# Nanobody recognition of a DUF5130 domain

The site on this DUF5130 domain-containing protein from Actinoplanes posed a mixed chemical problem. A strand offered backbone hydrogen bonds, a neighbouring helix interspersed leucines with acidic residues, and a proline-containing loop lay alongside. A nanobody had to accommodate polar groups and hydrocarbon surface at close quarters.

Target sequence: MTVGEVTPLEQPAEGPFSTRQLLRLDEALRIADQVTGLNFSIYLGELGEPLRAAAEELHHQTRDPQHAVLIAVSPNQRKLEIITGAEARKRISDRDAKLAGMSMAASFAGGDLAGGLLIGIDQLATHAGAA

Starting nanobody: QVQLQESGGGLVQAGGSLRLSCKASGISVSTSRVTWYRQAPGKERELVALIKSDGSTYTVDSVKGRFTISRDNVQNTVYLEMNNLKPEDTAVYYCNAMLVKIMINYWGQGTQVTVSS

This is the structural model for those sequences.
Amino acid sequence: MTVGEVTPLEQPAEGPFSTRQLLRLDEALRIADQVTGLNFSIYLGELGEPLRAAAEELHHQTRDPQHAVLIAVSPNQRKLEIITGAEARKRISDRDAKLAGMSMAASFAGGDLAGGLLIGIDQLATHAGAA
Amino acid sequence: QVQLQESGGGLVQAGGSLRLSCKASGISVSTSRVTWYRQAPGKERELVALIKSDGSTYTVDSVKGRFTISRDNVQNTVYLEMNNLKPEDTAVYYCNAMLVKIMINYWGQGTQVTVSS
Repeated sequence: MTVGEVTPLEQPAEGPFSTRQLLRLDEALRIADQVTGLNFSIYLGELGEPLRAAAEELHHQTRDPQHAVLIAVSPNQRKLEIITGAEARKRISDRDAKLAGMSMAASFAGGDLAGGLLIGIDQLATHAGAA
Repeated sequence: QVQLQESGGGLVQAGGSLRLSCKASGISVSTSRVTWYRQAPGKERELVALIKSDGSTYTVDSVKGRFTISRDNVQNTVYLEMNNLKPEDTAVYYCNAMLVKIMINYWGQGTQVTVSS
């Protein structure tokens, strides 16, 4: 008998977000950049071990890392890292990042990955304030 | 949904030329880093060329001067122009895209390039 799984849900090649969600996230990141003068980015995918070091390497590869804020999410590893460059850290404290991270994690636990990221971007940009 | 579709591969004689295309849908190539990789049988996948969102490019030494990467933002397509092809260029060529602000890797299915002696 060669009949396999009746409804296999193959992971889509396009990743976890719809085109509409990608547009909303892209817009939110660009607005955050414009308001704060920082460089906001997100990463979604697996991270090497140790997770913090892997996220820091990704952050270093962003444009203008000193003013960059990276939200790195690894859903399969159930991890979230927020990496701020030296100049960004003057405007977004570790405490602010932790609080934003807790808000995002709550949404991720509820299955709303895109919504959680939108909330987190907004909260981090609010803490950073206007440039 | 995000999709990358490679095309333009085929069988070509040594010294010949091919142009590979990577047509994107669901994302914009103008706001992405797009990379061509290749993988020969029994070998590790290797980077060949990339184009960044700002238009700057990089090409590995082994194909520099022979391969050119370019982008058409209207057609939402990235090209790899391959000239003076050699048998060692035989591989499956893959298109990869990573958005500048949203760092998720997207891969195409690959297109076969075979260069005969």

Numbering runs sequentially along each chain, without an antibody scheme. Every structure and outcome here came from computation, not from an assay.

Initially, the binder's CDR3 paired its backbone with target Ile42 and Leu44 through Lys101 and Met103. Binder Ile102 lay against the helix, Ile104 met target Phe17 and Leu44, and framework Gln1 contacted target Glu14 and Thr19. Each trial modified the parent, meaning the best design so far, and was judged against it.

## CDR1 and CDR3 beside the target helix

Trial 1 combined I27Y and T31Y in the binder, which left predicted binding about as it was. Ile27 had grazed target Leu22, and Tyr27 only brushed Leu22 and Asp26. Thr31 had skimmed target Arg30, whereas Tyr31 found no consistent partner. The pose shifted, but neither ring found substantial packing, and the parent stayed.

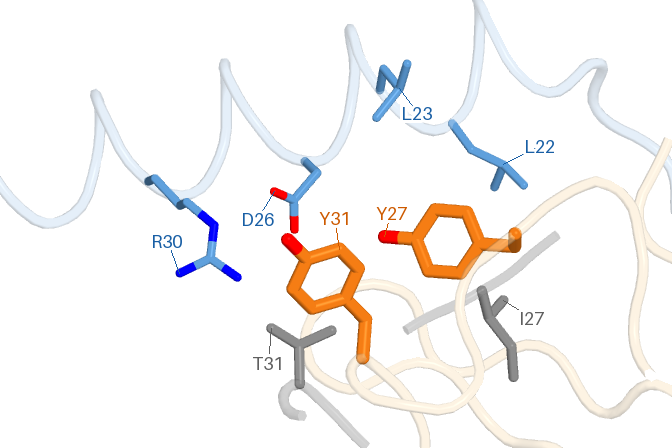
I27Y and T31Y near target Leu22, Asp26 and Arg30, with old side chains gray, new ones orange and target residues blue. Dashes in these pictures mark polar contacts in a single prediction; the text counts only contacts that most of the models share.

Once K101V was made in trial 2, the predicted interaction was severely undermined. Binder Lys101 had packed against target Leu29, formed a salt bridge with Asp33, and hydrogen-bonded to Asn39 and the Phe40 backbone. Valine has neither the reach nor the charged tip for that arrangement, a likely reason why no reliable pose emerged.

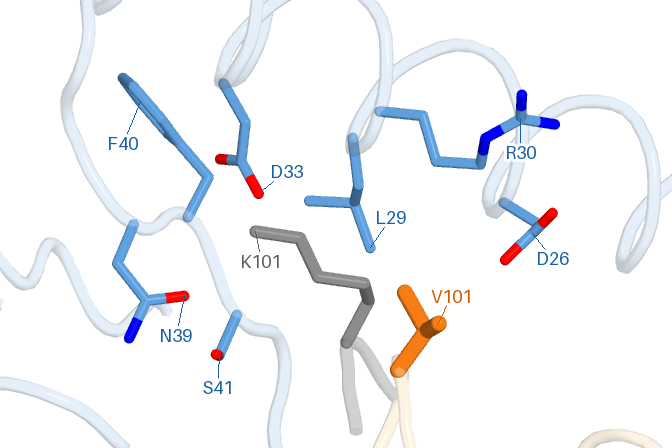
K101V with target Leu29, Asp33, Asn39 and Phe40.

In trial 3, the computed effect of T31N with V100D was an improvement. Binder Thr31 and Val100 had only grazed target Arg30 and Ser41, respectively, and neither new residue held a steady contact. The contacts did not explain the gain, and neither replacement could be credited alone. Both entered the parent.

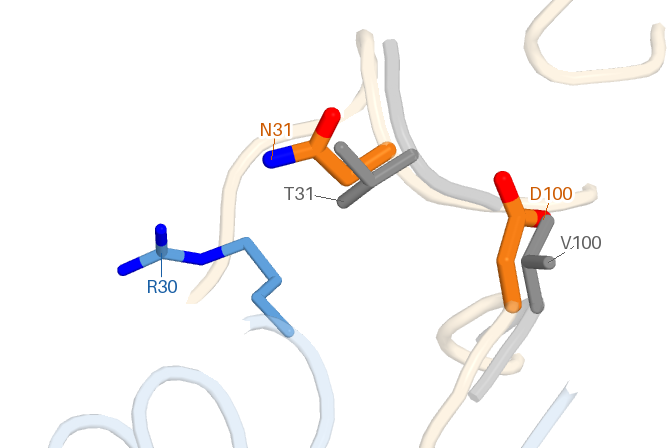
T31N and V100D, shown with target Arg30.

Trial 4 paired I27L with K101Y, and the predicted verdict was a loss. Binder Leu27 gave up the faint contact with target Leu22. Tyr101 lay against target Leu29 and Arg30 and kept the backbone pairing with Ile42, but lacked lysine's bonds to Asp33, Asn39 and Phe40. Their loss was the plausible cause, although this trial could not separate the replacements.

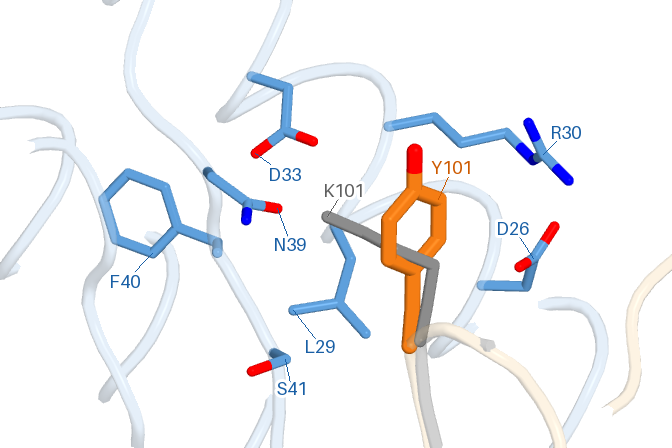
K101Y with target Leu29, Arg30, Asp33 and Asn39.

Trial 5, I102Y, amounted to a large setback in modelled binding. Binder Ile102 had nestled against target Leu22, Leu25 and Asp26, while the tyrosine variant could not be placed with confidence. In this parent, the loop may have been unable to accommodate a larger ring with a polar tip.

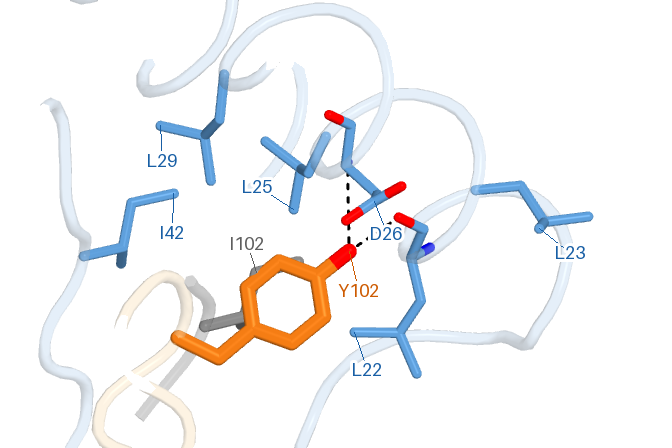
I102Y with target Leu22, Leu25, Asp26 and Ile42.

## The target's N-terminal loop

Trial 6 introduced G26D and I104P, which greatly weakened predicted binding. Binder Gly26 had lightly touched target Thr19 and Leu22, and Ile104 had packed against Pro16, Phe17 and Leu44. The variant had no dependable pose. Proline could have distorted the backbone beside the paired strand, or aspartate could have been awkward near Leu22; the trial did not distinguish these possibilities.

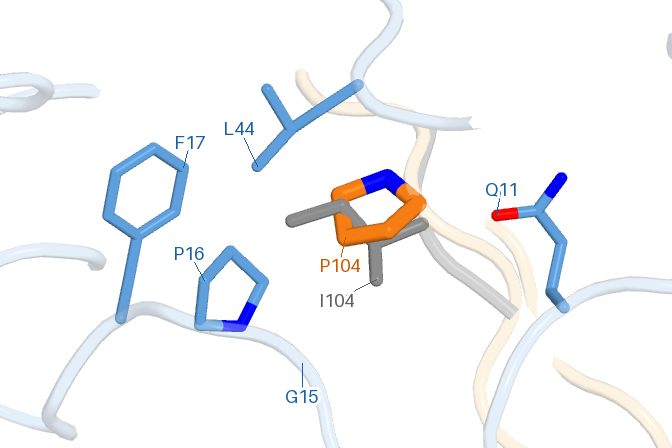
I104P with target Pro16, Phe17 and Leu44.

With I104Y in trial 7, the modelled interaction was strengthened. Binder Tyr104 kept isoleucine's contacts with target Pro16 and Leu44 and exchanged Phe17 for Gly15. A flat ring can lie well against proline and exposed glycine backbone, which may have helped in this parent. Tyr104 was carried forward.

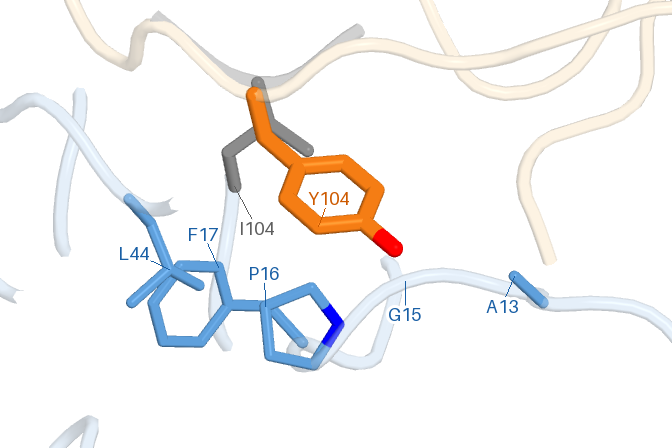
I104Y with target Gly15, Pro16, Phe17 and Leu44.

The effect of Y106F in trial 8 was a steep reduction in predicted binding. Binder Tyr106 had rested on target Glu14, but Phe106 met Leu22 in a shifted pose. Binder Lys101 gained packing on target Arg30, and Tyr104 a hydrogen bond to the Gly15 backbone, without compensating. Only a hydroxyl had been removed, suggesting that it helped orient the binder, though no specific bond to it was identified.

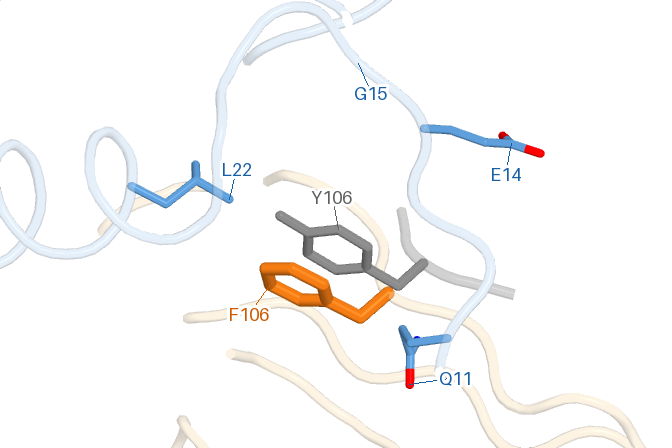
Y106F with target Glu14, Gly15 and Leu22.

Trial 9 tested Y106M, and the computed verdict was a heavy loss. Binder Met106 dropped tyrosine's packing on target Glu14 and found no lasting substitute. The pose moved, adding the same Arg30 and Gly15 contacts as in trial 8, plus binder Trp107 against target Pro12. Together, these trials suggested that hydrophobicity alone was insufficient at position 106.

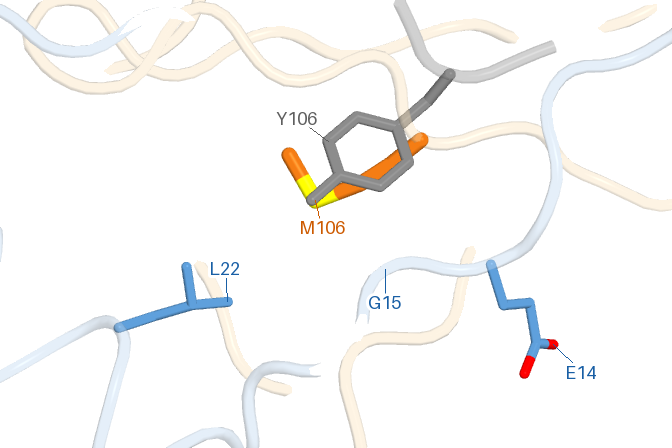
Y106M with target Glu14, Gly15 and Leu22.

## CDR3 approaching the target strand

Trial 10, K101Y alone, was a predicted setback. Of lysine's contacts, binder Tyr101 retained only the backbone pairing with target Ile42. The pose shifted, bringing binder Met103 against Ile42 and Trp107 against target Gln11. Since tyrosine was unfavourable without I27L, and valine had also fared poorly, the inference was that this position needed lysine's reach and positive charge.

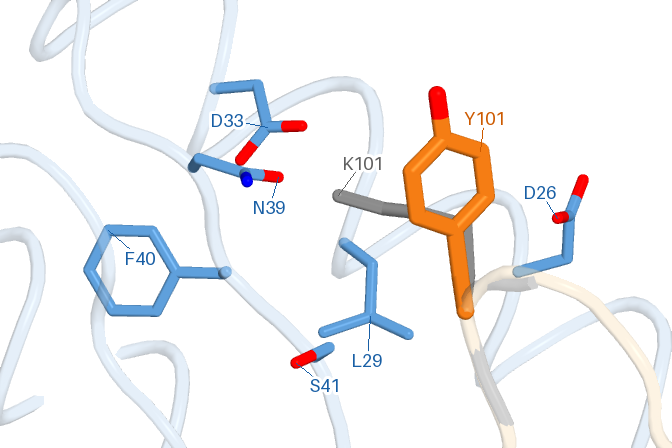
K101Y with target Leu29, Asp33, Asn39 and Phe40.

In trial 11, L99G strengthened predicted binding. Binder Leu99 had made only glancing contact with target Leu22, and Gly99 made no steady contact, but binder Ile102 now packed against target Ile42. Removing bulk or freeing the backbone may have let CDR3 settle more closely. Gly99 joined the parent.

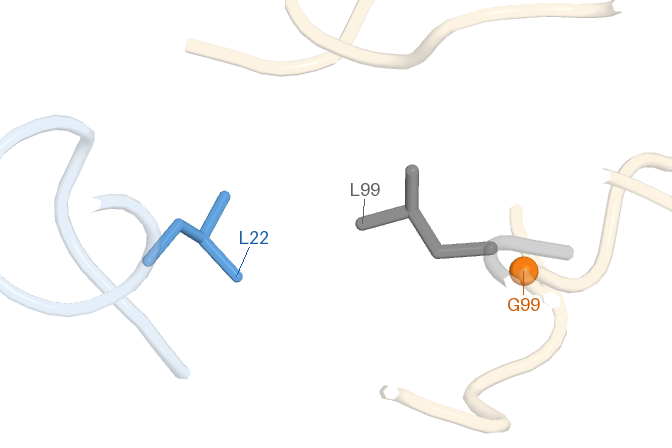
L99G with target Leu22.

## The hydrophobic surface between loop and helix

Once Y104R was made in trial 12, the modelled interaction was badly undermined. Binder Arg104 abandoned tyrosine's packing on target Gly15, Pro16 and Leu44 for Glu14, where it packed, formed a salt bridge and hydrogen-bonded to the backbone. In the shifted pose, binder Tyr94 met target Leu9 and Trp107 bonded to Gln11, while Gln1 lost its bond to target Thr19. The new charge pair apparently could not repay the lost nonpolar packing.

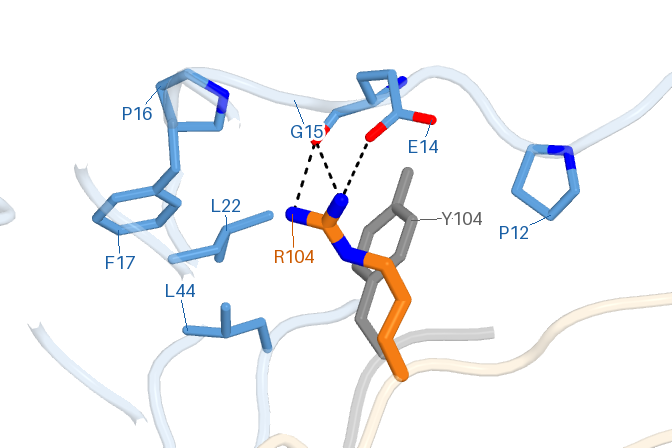
Y104R with target Glu14, Gly15, Pro16 and Leu44.

The computed effect of N31T with Y104I in trial 13 was roughly neutral. Neither residue at binder position 31 engaged the target consistently. Ile104 kept target Pro16 and Leu44 and traded Gly15 for Phe17, while binder Met98 and Met103 gained packing on target Tyr43 and Leu58, respectively. The parent was retained.

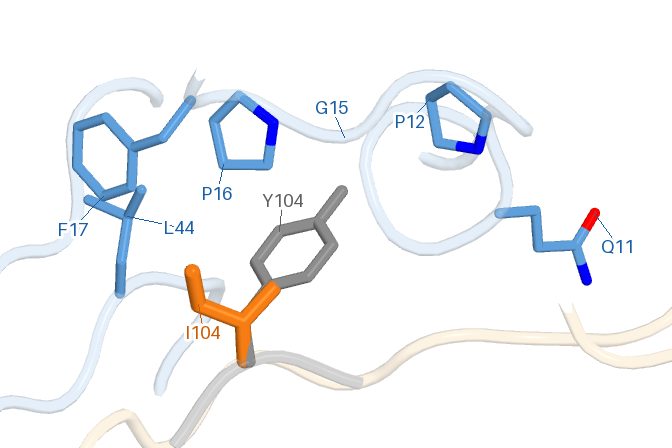
Y104I with target Gly15, Pro16, Phe17 and Leu44.

Trial 14 applied I102Y to this parent, and the predicted verdict was about neutral. Binder Tyr102 kept target Leu22 but exchanged Leu25, Asp26 and Ile42 for Phe17 and Leu44. As the pose shifted, binder Met98 met target Tyr43, Met103 met Leu58, and Tyr104 hydrogen-bonded to the Pro12 backbone; Gln1 lost its Thr19 bond. The contrast with trial 5 suggested that Gly99, Tyr104 or both allowed the ring another seat. Ile102 stayed.

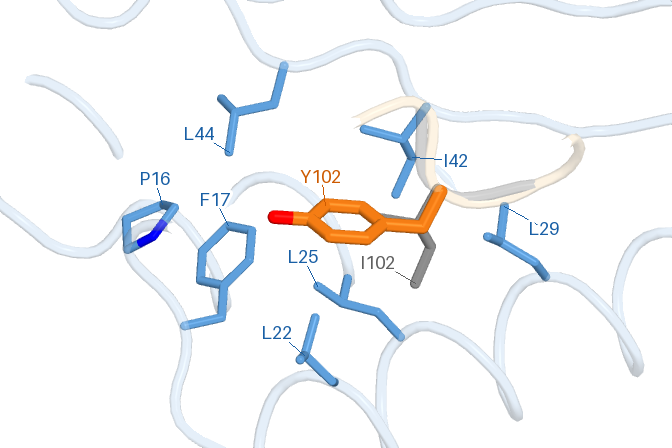
I102Y with target Phe17, Leu22, Leu25 and Leu44.

Trial 15, Y104I alone, amounted to an essentially neutral change in modelled binding. Binder Ile104 again contacted target Phe17 instead of Gly15, preserving Pro16 and Leu44. Tyrosine's advantage in trial 7 was therefore no longer evident once Gly99 was present. The similar result in trial 13 also implied that position 31 mattered little here. Tyr104 remained.

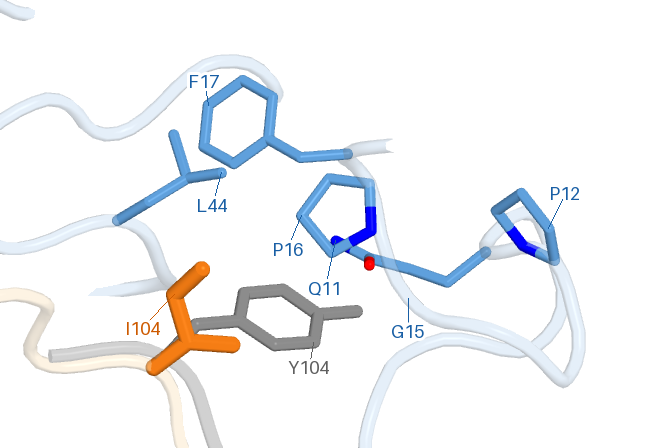
Y104I with target Pro16, Phe17 and Leu44.

In trial 16, I102P sharply weakened predicted binding. Binder Pro102 touched target Ile42 and Leu44 but lost Leu22, Leu25 and Asp26 on the helix. The pose moved: binder Lys101 lost its backbone pairing with Ile42, and Gln1 left target Glu14 and Thr19. Binder Met98 gained target Tyr43 and Tyr104 gained Leu22, to little avail. Proline's constrained backbone probably disrupted the strand geometry.

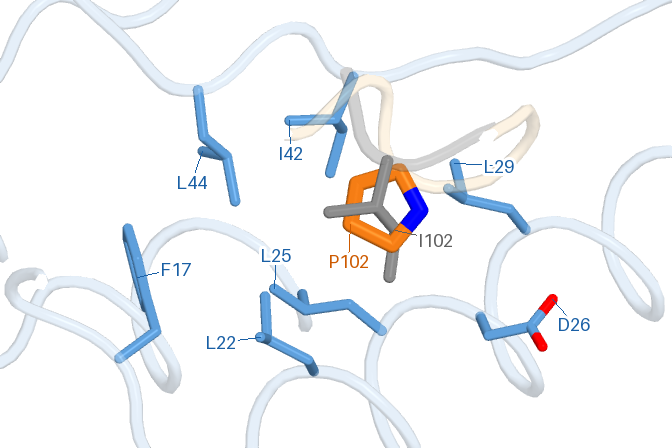
I102P with target Leu22, Leu25, Ile42 and Leu44.

## The resulting interface

The best design came from trial 11 and carried T31N, L99G, V100D and I104Y. Its interface was modelled with confidence, and its predicted binding was far better than that of the starting nanobody.

Final nanobody: QVQLQESGGGLVQAGGSLRLSCKASGISVSNSRVTWYRQAPGKERELVALIKSDGSTYTVDSVKGRFTISRDNVQNTVYLEMNNLKPEDTAVYYCNAMGDKIMYNYWGQGTQVTVSS

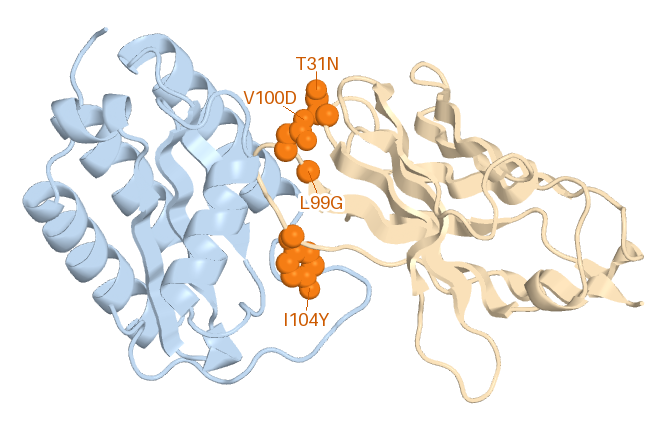
The whole final complex, with the target pale blue, the binder pale orange and side chains differing from the start as orange spheres.

The predictions favoured a CDR3 paired with the backbone of target Ile42 and Leu44. Binder position 101 called for lysine, long enough to cross target Leu29 and reach Asp33, Asn39 and Phe40. Position 102 suited isoleucine against the helix leucines and Ile42, with tyrosine tolerated only in the later parent. Binder Met103 supplied backbone bonds and packed on target Tyr43, but was never varied. Position 104 needed a hydrophobic face, tyrosine or isoleucine, against target Pro16 and Leu44. Tyrosine was preferred at 106, beside target Glu14, and glycine over leucine at 99.

The changes the predictions disfavoured were valine or tyrosine at 101, proline at 102 and possibly 104, arginine at 104, and phenylalanine or methionine at 106. Extra contacts in a shifted pose did not make up for disturbing this CDR3 arrangement.